The target is Endonuclease II.

Target sequence: MKLDGFKKISKLEVDENGLLSREFLIPTFYQNVIYAFVRGSKVLYIGKANCLWKRFDTYRNCVNWRSAKQSNIDKNLKIVETTKKGNLWLYVKRSSSMMLDIEEQKLIREYRPSWNVHFNGE
Starting binder sequence: MKPTDKDIDDLLNNADSLEDALKDVEKYRKKDPELYYFYIQPFILSSKDFIKSYNKVSRKLAQ

Structure prediction before any mutation:
């Protein structure tokens, strides 16, 4: 696994209330980034965020919302399930608001992450 | 025009997120009081989202 330009940030964990922890993002918050969920040498997911802390707020809280996109709920469940089986790591690459879509798509095509089901139709 | 179901859901979800951010502030004040001011930033971010969704719903209700 190469993930050129990415930095290994933190192990993903669930807190005492069963919710995805995001305290490791304080104070950095990581704006305009590509992120990857990695287990061992396998890239499981690639996503983009204008503000990573807010993206993780969605993953963390969507399971308790009155209405939420199923894709966010599914991602939360996969994160929780995977952390029970072993270490799941967050990697982050800084980007720009203009390049986020292009860089995300290129990386998804390169790594073909199993969790990126809806995006790889090409 | 009246608020949509999505407008209402956004407001209520942002309220839940704001409550969660407040709990984080209280937790980290006890856990790391020397770095406390870093933990206010998540609360500020959540407050901005809540205010935006509140204004949208409030304006539609007022016509």

Every structure here is a computer prediction, and each verdict on binding is read from those predicted complexes; nothing has been measured.

Q: Kindly tell me what you would expect S17N/Y28M to do to the strength of binding, if anything. Both positions lie on the binder's first helix. The starting design is the best design so far, and the model cannot place it reliably on the target, so neither Ser17 nor Tyr28 has a contact we can name.

A: Probably weaken it; the prediction is worse, and the starting design stays. Asn17 and Met28 have no trustworthy placement either, so contacts cannot tell us why.

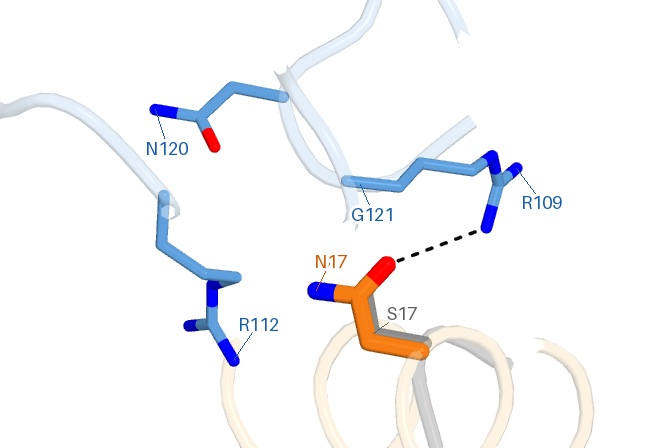
Close-up of S17N, the old binder laid onto the new pose, with the old side chain gray, the new one orange and the target's Arg109, Arg112, Asn120 and Gly121 blue. Each close-up shows one of several predicted models, with close polar atoms joined by dashes; the text goes by what most predictions agree on, which may be fewer bonds.

Q: Claim: the D24A/F38K variant is a better binder than the best design so far. Agree or disagree? Asp24 is on the binder's helix 1 and Phe38 on helix 2. One change removes an acid, the other trades an aromatic ring for a positive charge. The old residues still have no dependable contacts.

A: Disagree; it is predicted to bind worse, and neither change is kept. The new pose is just as uncertain, so the loss can be pinned on neither Ala24 nor Lys38.

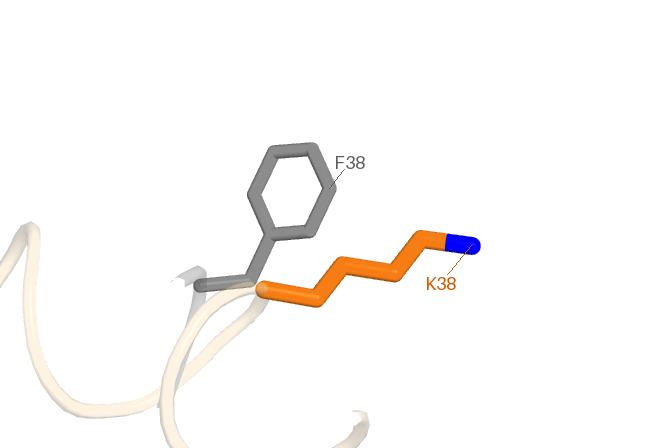
Close-up of F38K, the old binder laid onto the new pose, with no target residue close enough to be drawn.

Q: After D9S/Y28I/Y39E, how well does this binder bind? Asp9 and Tyr28 are on the binder's helix 1, Tyr39 on helix 2. An acid becomes a small polar residue, one tyrosine becomes aliphatic and the other acidic. What the originals touch remains unknown.

A: Probably less well than before, so the starting design carries on. With no reliable pose for Ser9, Ile28 or Glu39, the three effects cannot be separated or explained.

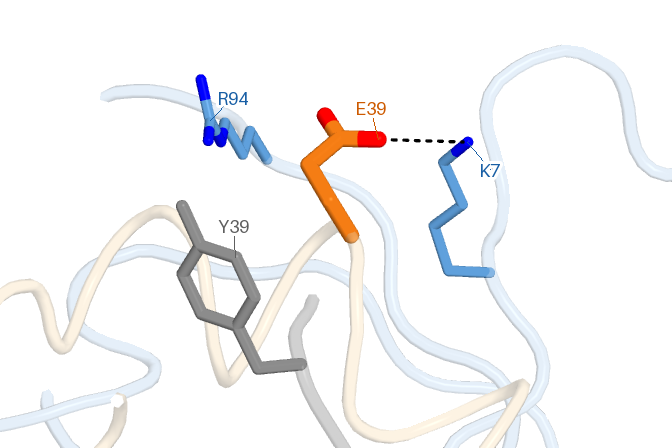
Close-up of Y39E, the old binder laid onto the new pose, with the target's Lys7 and Arg94.

Q: Does the L12A/S17D/D20N variant bind the target more tightly than the best design so far does? All three positions are on the binder's helix 1. Leu12 shrinks, Ser17 gains a negative charge and Asp20 loses one. None of the three has a known partner on the target.

A: No, less tightly, by prediction, and all three changes are set aside. Ala12, Asp17 and Asn20 cannot be placed with confidence, so the cause stays open.

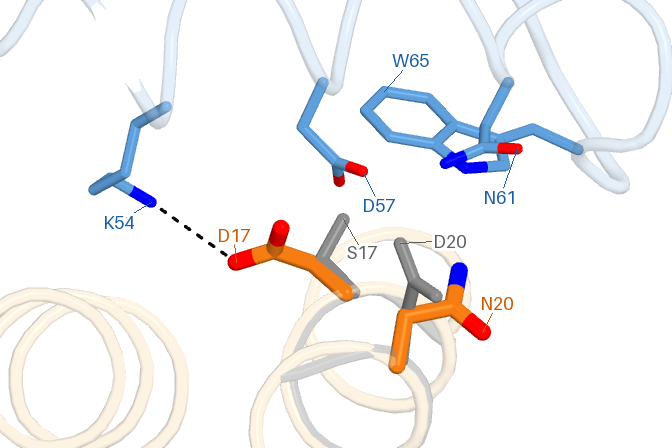
Close-up of S17D and D20N, the old binder laid onto the new pose, with the target's Lys54, Asp57, Asn61 and Trp65.

Q: Would swapping the best design so far for the D9V/Q41W variant improve our hit against the target? Asp9, on the binder's helix 1, gives up its charge; Gln41, on helix 2, becomes a large aromatic. Again, the old contacts are unknown.

A: No, a setback, as far as the model can judge. The starting design survives once more. Neither Val9 nor Trp41 gets a dependable position, and no contact accounts for the drop.

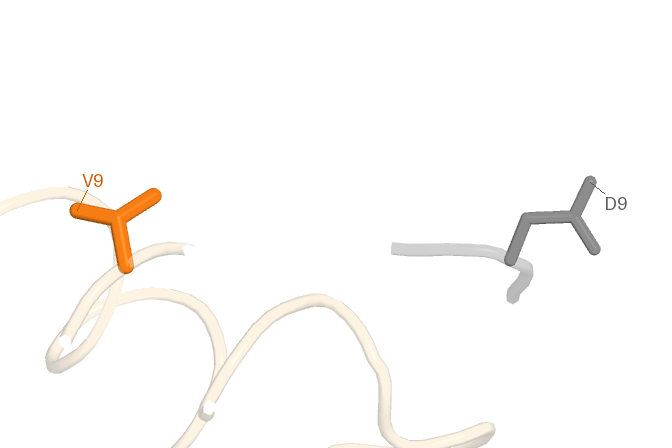
Close-up of D9V, the old binder laid onto the new pose, with no target residue close enough to be drawn.

Q: I'm tempted to drop D20S/D24Y/D49S from the panel. Would that mean missing a better binder? Asp20 and Asp24 are on the binder's helix 1, Asp49 on helix 2. Three acids go; two small serines and a tyrosine arrive. The acids have no contacts we can trust.

A: Yes, keep it; it is predicted to bind far better, and all three changes go forward. Now there is an interface to read. The binder's Ser20 rests against the target's Trp53, and Tyr24 lies against Arg22, Glu23 and Trp53. Ser49 has no lasting contact. Tyr24's aromatic ring probably suits this surface, though the three changes came together and none can claim the gain.

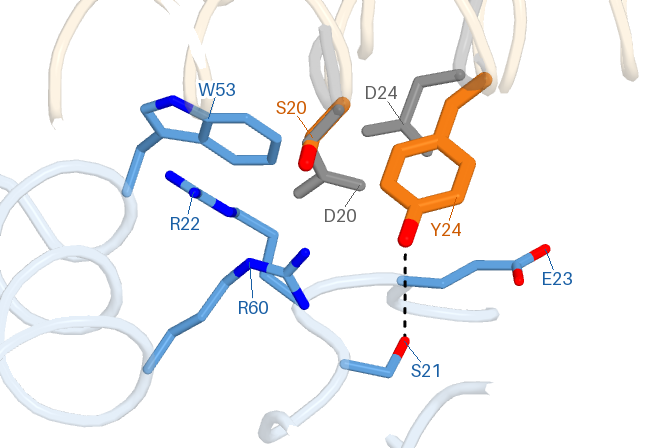
Close-up of D20S and D24Y, the old binder laid onto the new pose, with the target's Ser21, Arg22, Glu23, Trp53 and Arg60.

Q: What would you expect K27I to do to the strength of binding, if anything? Lys27, on the binder's helix 1, lies against the target's Glu23 and forms a salt bridge with it. Isoleucine is greasy and uncharged.

A: Probably weaken it, and by a lot; Lys27 stays. The model no longer finds a reliable pose. A likely reason is that isoleucine cannot answer the negative charge of the target's Glu23.

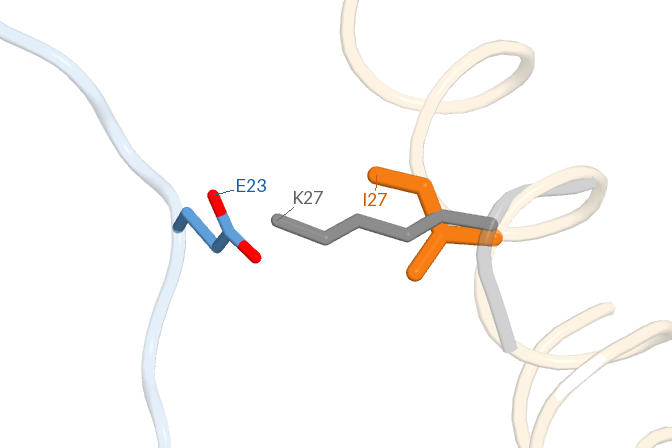
Close-up of K27I, the variant laid onto the earlier design's pose, with the target's Glu23.

Q: Claim: the N13S variant is a better binder than the best design so far. Agree or disagree? Asn13, on the binder's helix 1, hydrogen-bonds to the target's Asp57 and Asn61 and sits against Asp57 and Trp65. Serine is smaller but still polar.

A: Agree, it is predicted to bind better, and Ser13 is carried forward. Ser13 now hydrogen-bonds to the target's Trp65 and touches it. Yet the binder's Ser17 loses a hydrogen bond to Arg22, while Gln41 and Pro42 come away from Phe29. By contacts alone this looks like a loss, so they don't explain the gain.

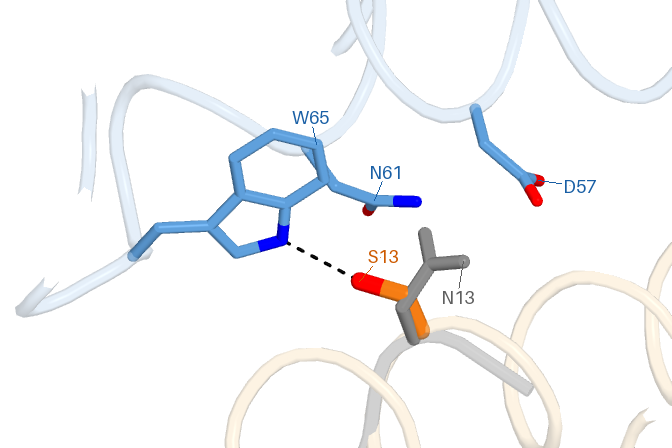
Close-up of N13S, with the target's Asp57, Asn61 and Trp65.

Q: After E34V, how well does this binder bind? Glu34, at the start of the binder's helix 2, lies against the target's Pro27. Valine is shorter and has no charge.

A: Probably less well than before, so Glu34 stays. Val34 keeps no steady contact with the target. Elsewhere the trade is mixed: the binder's Asp9 reaches Arg66, Phe38 reaches Ile26 and Ser17 bonds to Arg22, but Ser17 loses its bond to Trp53, and Ser13 and Ala21 lose their packing on Trp65 and Trp53. Valine may simply be too short to reach Pro27.

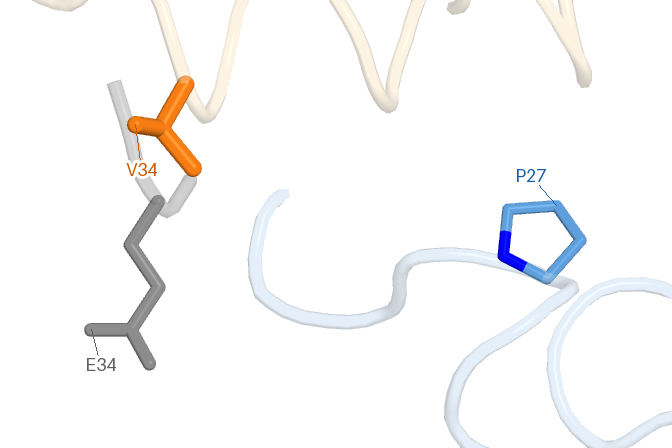
Close-up of E34V, with the target's Pro27.

Q: Does the N14D/S58A variant bind the target more tightly than the best design so far does? Asn14, on the binder's helix 1, hydrogen-bonds to the target's Lys54. Ser58, far along helix 2, has no steady contact.

A: Yes, more tightly, the model predicts, and both changes are kept. Asp14 forms a salt bridge with the target's Lys54, despite sitting near the like-charged Asp57. The binder's Ser49 also gains a hydrogen bond to Lys54, while Ser13 loses its packing on Trp65. Ala58 still touches nothing steadily. Opposite charges at Lys54 plausibly help, but the two changes were not tested apart.

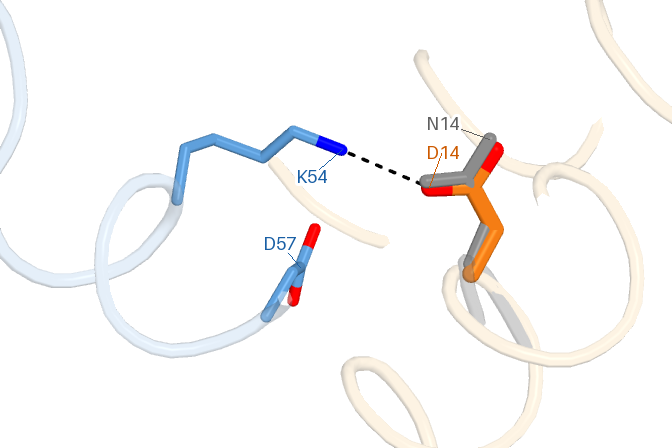
Close-up of N14D, with the target's Lys54 and Asp57.

Q: Would swapping the best design so far for the D16S variant improve our hit against the target? Asp16, on the binder's helix 1, makes salt bridges with the target's Arg22 and Arg60 and a hydrogen bond to Asn61. Serine is polar but neutral.

A: No, a severe setback by prediction, and Asp16 stays. The confident pose disappears. Serine has no charge to offer the two arginines, which is the likely reason.

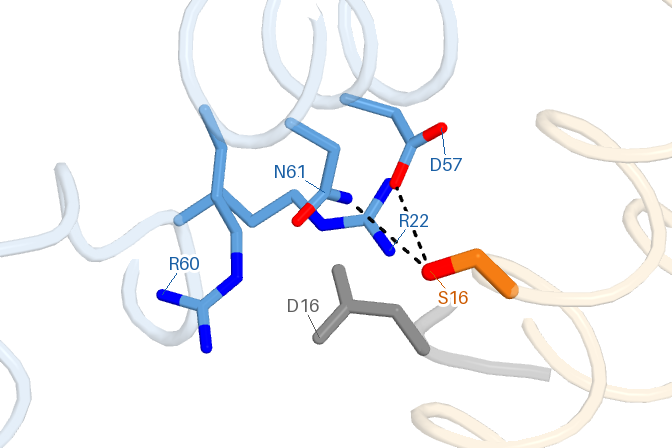
Close-up of D16S, with the target's Arg22, Asp57, Arg60 and Asn61.

Q: I'm tempted to drop S13N/Y24F/D32S from the panel. Would that mean missing a better binder? On the binder's helix 1, Ser13 hydrogen-bonds to the target's Trp65; Tyr24 bonds to Ser21 and lies against Arg22, Glu23 and Trp53. Asp32, in the loop between helices, has no steady contact.

A: No, drop it; predicted binding declines sharply, and the best design so far is unchanged. No reliable pose remains for Asn13, Phe24 or Ser32. Phenylalanine keeps the ring but lacks the hydroxyl, which may matter, though the three changes cannot be told apart.

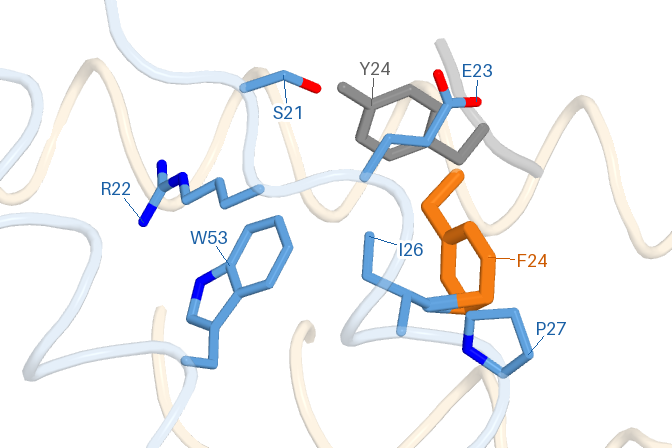
Close-up of Y24F, with the target's Ser21, Arg22, Glu23, Ile26, Pro27 and Trp53.

Q: What do you expect K23L/E34L/Y39I to do to the strength of binding, if anything? Lys23, on the binder's helix 1, has a salt bridge with the target's Glu16. On helix 2, Glu34 lies against Pro27, and Tyr39 packs on Trp53 and hydrogen-bonds to the backbone of Phe24. All three become aliphatic.

A: Probably weaken it greatly; none is adopted. The binder shifts on the target, and none of the new residues holds a steady contact. The binder's Tyr24 and Tyr28 lose their bonds to Ser21 and Glu23, and Leu35 leaves Leu25, though Tyr24 picks up Ile26. Aliphatic side chains cannot replace the lost polar contacts, a likely part of the trouble, but the shares are unknown.

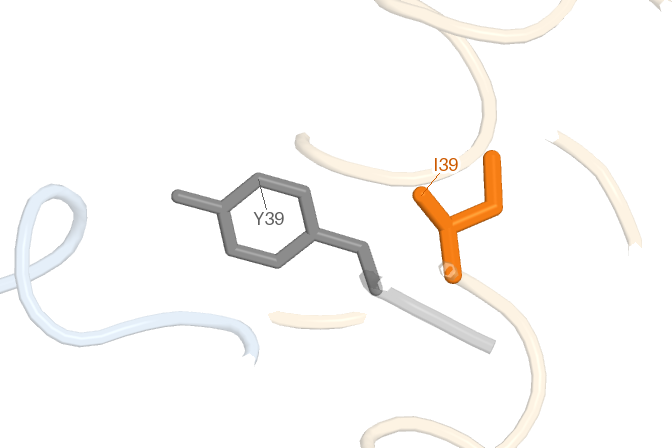
Close-up of Y39I, the old binder laid onto the new pose, with no target residue close enough to be drawn.

Q: Claim: the Y24R variant is a better binder than the best design so far. Agree or disagree? The binder's Tyr24 still bonds to the target's Ser21 and lies against Arg22, Glu23 and Trp53. Arginine is long and positively charged.

A: Disagree; it is predicted to bind far worse, and Tyr24 stays. The pose is no longer dependable. This change stands alone, so the loss belongs to it; a positive charge beside the target's Arg22 is a plausible cause.

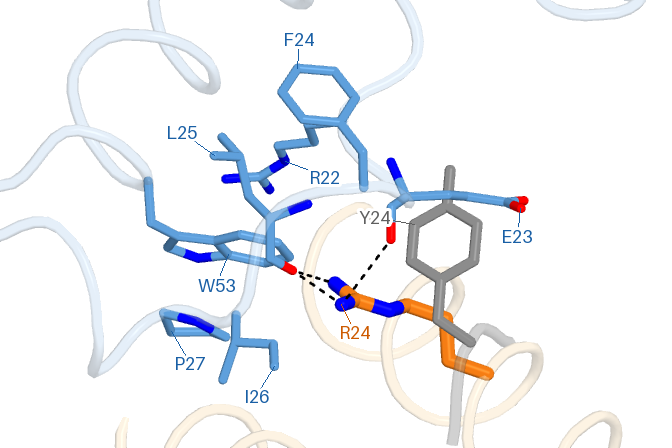
Close-up of Y24R, with the target's Arg22, Glu23, Phe24, Leu25, Ile26, Pro27 and Trp53.

Q: After S13P/D16S/Y24N, how well does this binder bind? All three are on the binder's helix 1. Ser13 bonds to the target's Trp65, Asp16 pairs with Arg22 and Arg60 and bonds to Asn61, and Tyr24 touches Ser21, Arg22, Glu23 and Trp53.

A: Probably much less well than before, so nothing changes hands. The model loses its confident pose. D16S was enough to do this by itself, so Pro13 and Asn24 cannot be judged separately, though proline is generally a poor fit inside a helix.

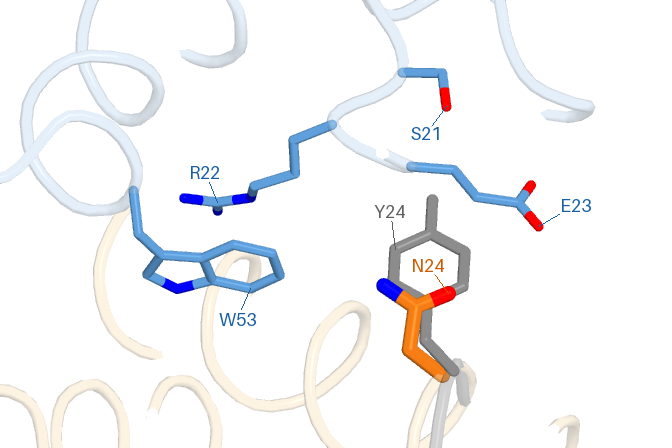
Close-up of Y24N, the variant laid onto the earlier design's pose, with the target's Ser21, Arg22, Glu23 and Trp53.

Q: Does the L35E variant bind the target more tightly than the best design so far does? Leu35, on the binder's helix 2, packs against the target's Leu25 and Pro27. Glutamate brings a negative charge.

A: No, far less tightly, by prediction, and Leu35 stays. No reliable pose survives. A charged side chain probably sits poorly against such nonpolar neighbors.

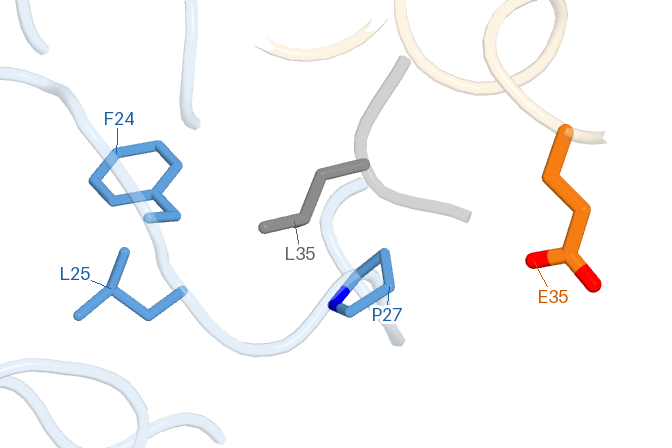
Close-up of L35E, the variant laid onto the earlier design's pose, with the target's Phe24, Leu25 and Pro27.

Q: Would swapping the best design so far for the S17Y/K27Y/S46M variant improve our hit against the target? Ser17 on the binder's helix 1 and Ser46 on helix 2 each hydrogen-bond to the target's Trp53. Lys27, on helix 1, pairs with Glu23.

A: No, a large setback in the prediction, and all three originals stay. The confident pose is gone. Losing Lys27's charge probably hurts, as it did with isoleucine; what the bulkier Tyr17 and Met46 add cannot be separated.

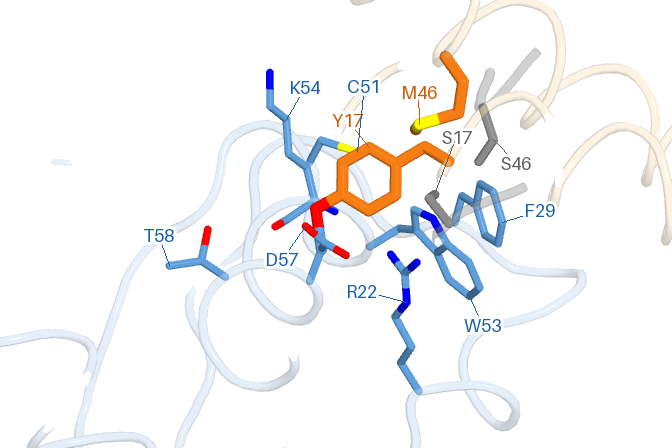
Close-up of S17Y and S46M, with the target's Arg22, Phe29, Cys51, Trp53, Lys54, Asp57 and Thr58.

The overall best is therefore the design that came out of N14D/S58A. It carries N13S, N14D, D20S, D24Y, D49S and S58A, and is predicted to bind far better than the start.

Final binder sequence: MKPTDKDIDDLLSDADSLESALKYVEKYRKKDPELYYFYIQPFILSSKSFIKSYNKVARKLAQ

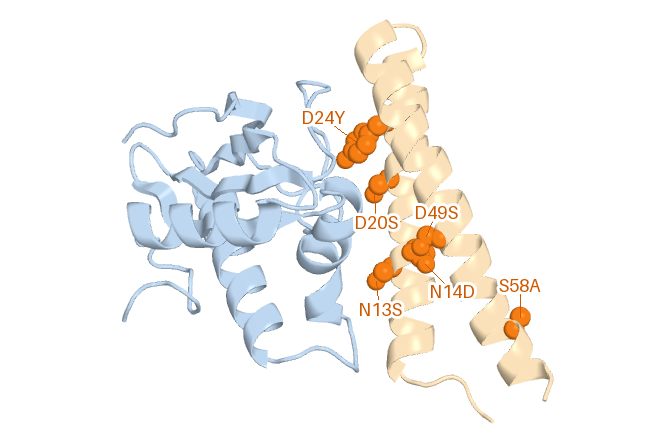
The whole final complex, target pale blue and binder pale orange, with side chains that differ from the start shown as orange spheres.

So what does this target want from a binder? The predictions favor charges matched to its own. On the binder's helix 1, position 16 wants an acid for the target's Arg22 and Arg60, and position 27 wants a lysine for Glu23; neutral replacements at either fail badly. Asp14 facing Lys54 and Lys23 facing Glu16 follow the same logic, with less certainty, because their changes came in company.

Position 24 favors tyrosine, against the target's Arg22, Glu23 and Trp53. Arginine fails there alone; phenylalanine and asparagine fail only in combinations. Position 13 favors serine over asparagine, for reasons the contacts leave unclear.

On helix 2, position 35 wants a nonpolar side chain against Leu25 and Pro27, and an acid there is costly. Yet greasy is not always better: at position 34, beside the same Pro27, glutamate beats valine, and leucine fares no better in a group. Tyr39 and Phe38 supply rings near Phe24, but their replacements were never tested alone.

Around the target's Trp53, the model places small residues, Ser17, Ser20, Ala21 and Ser46. Larger ones at 17 and 46 appear only in a failing combination, so keeping them small is a sensible default rather than a proven rule. Above all, avoid removing a charge that has a partner, or placing one where the target is nonpolar.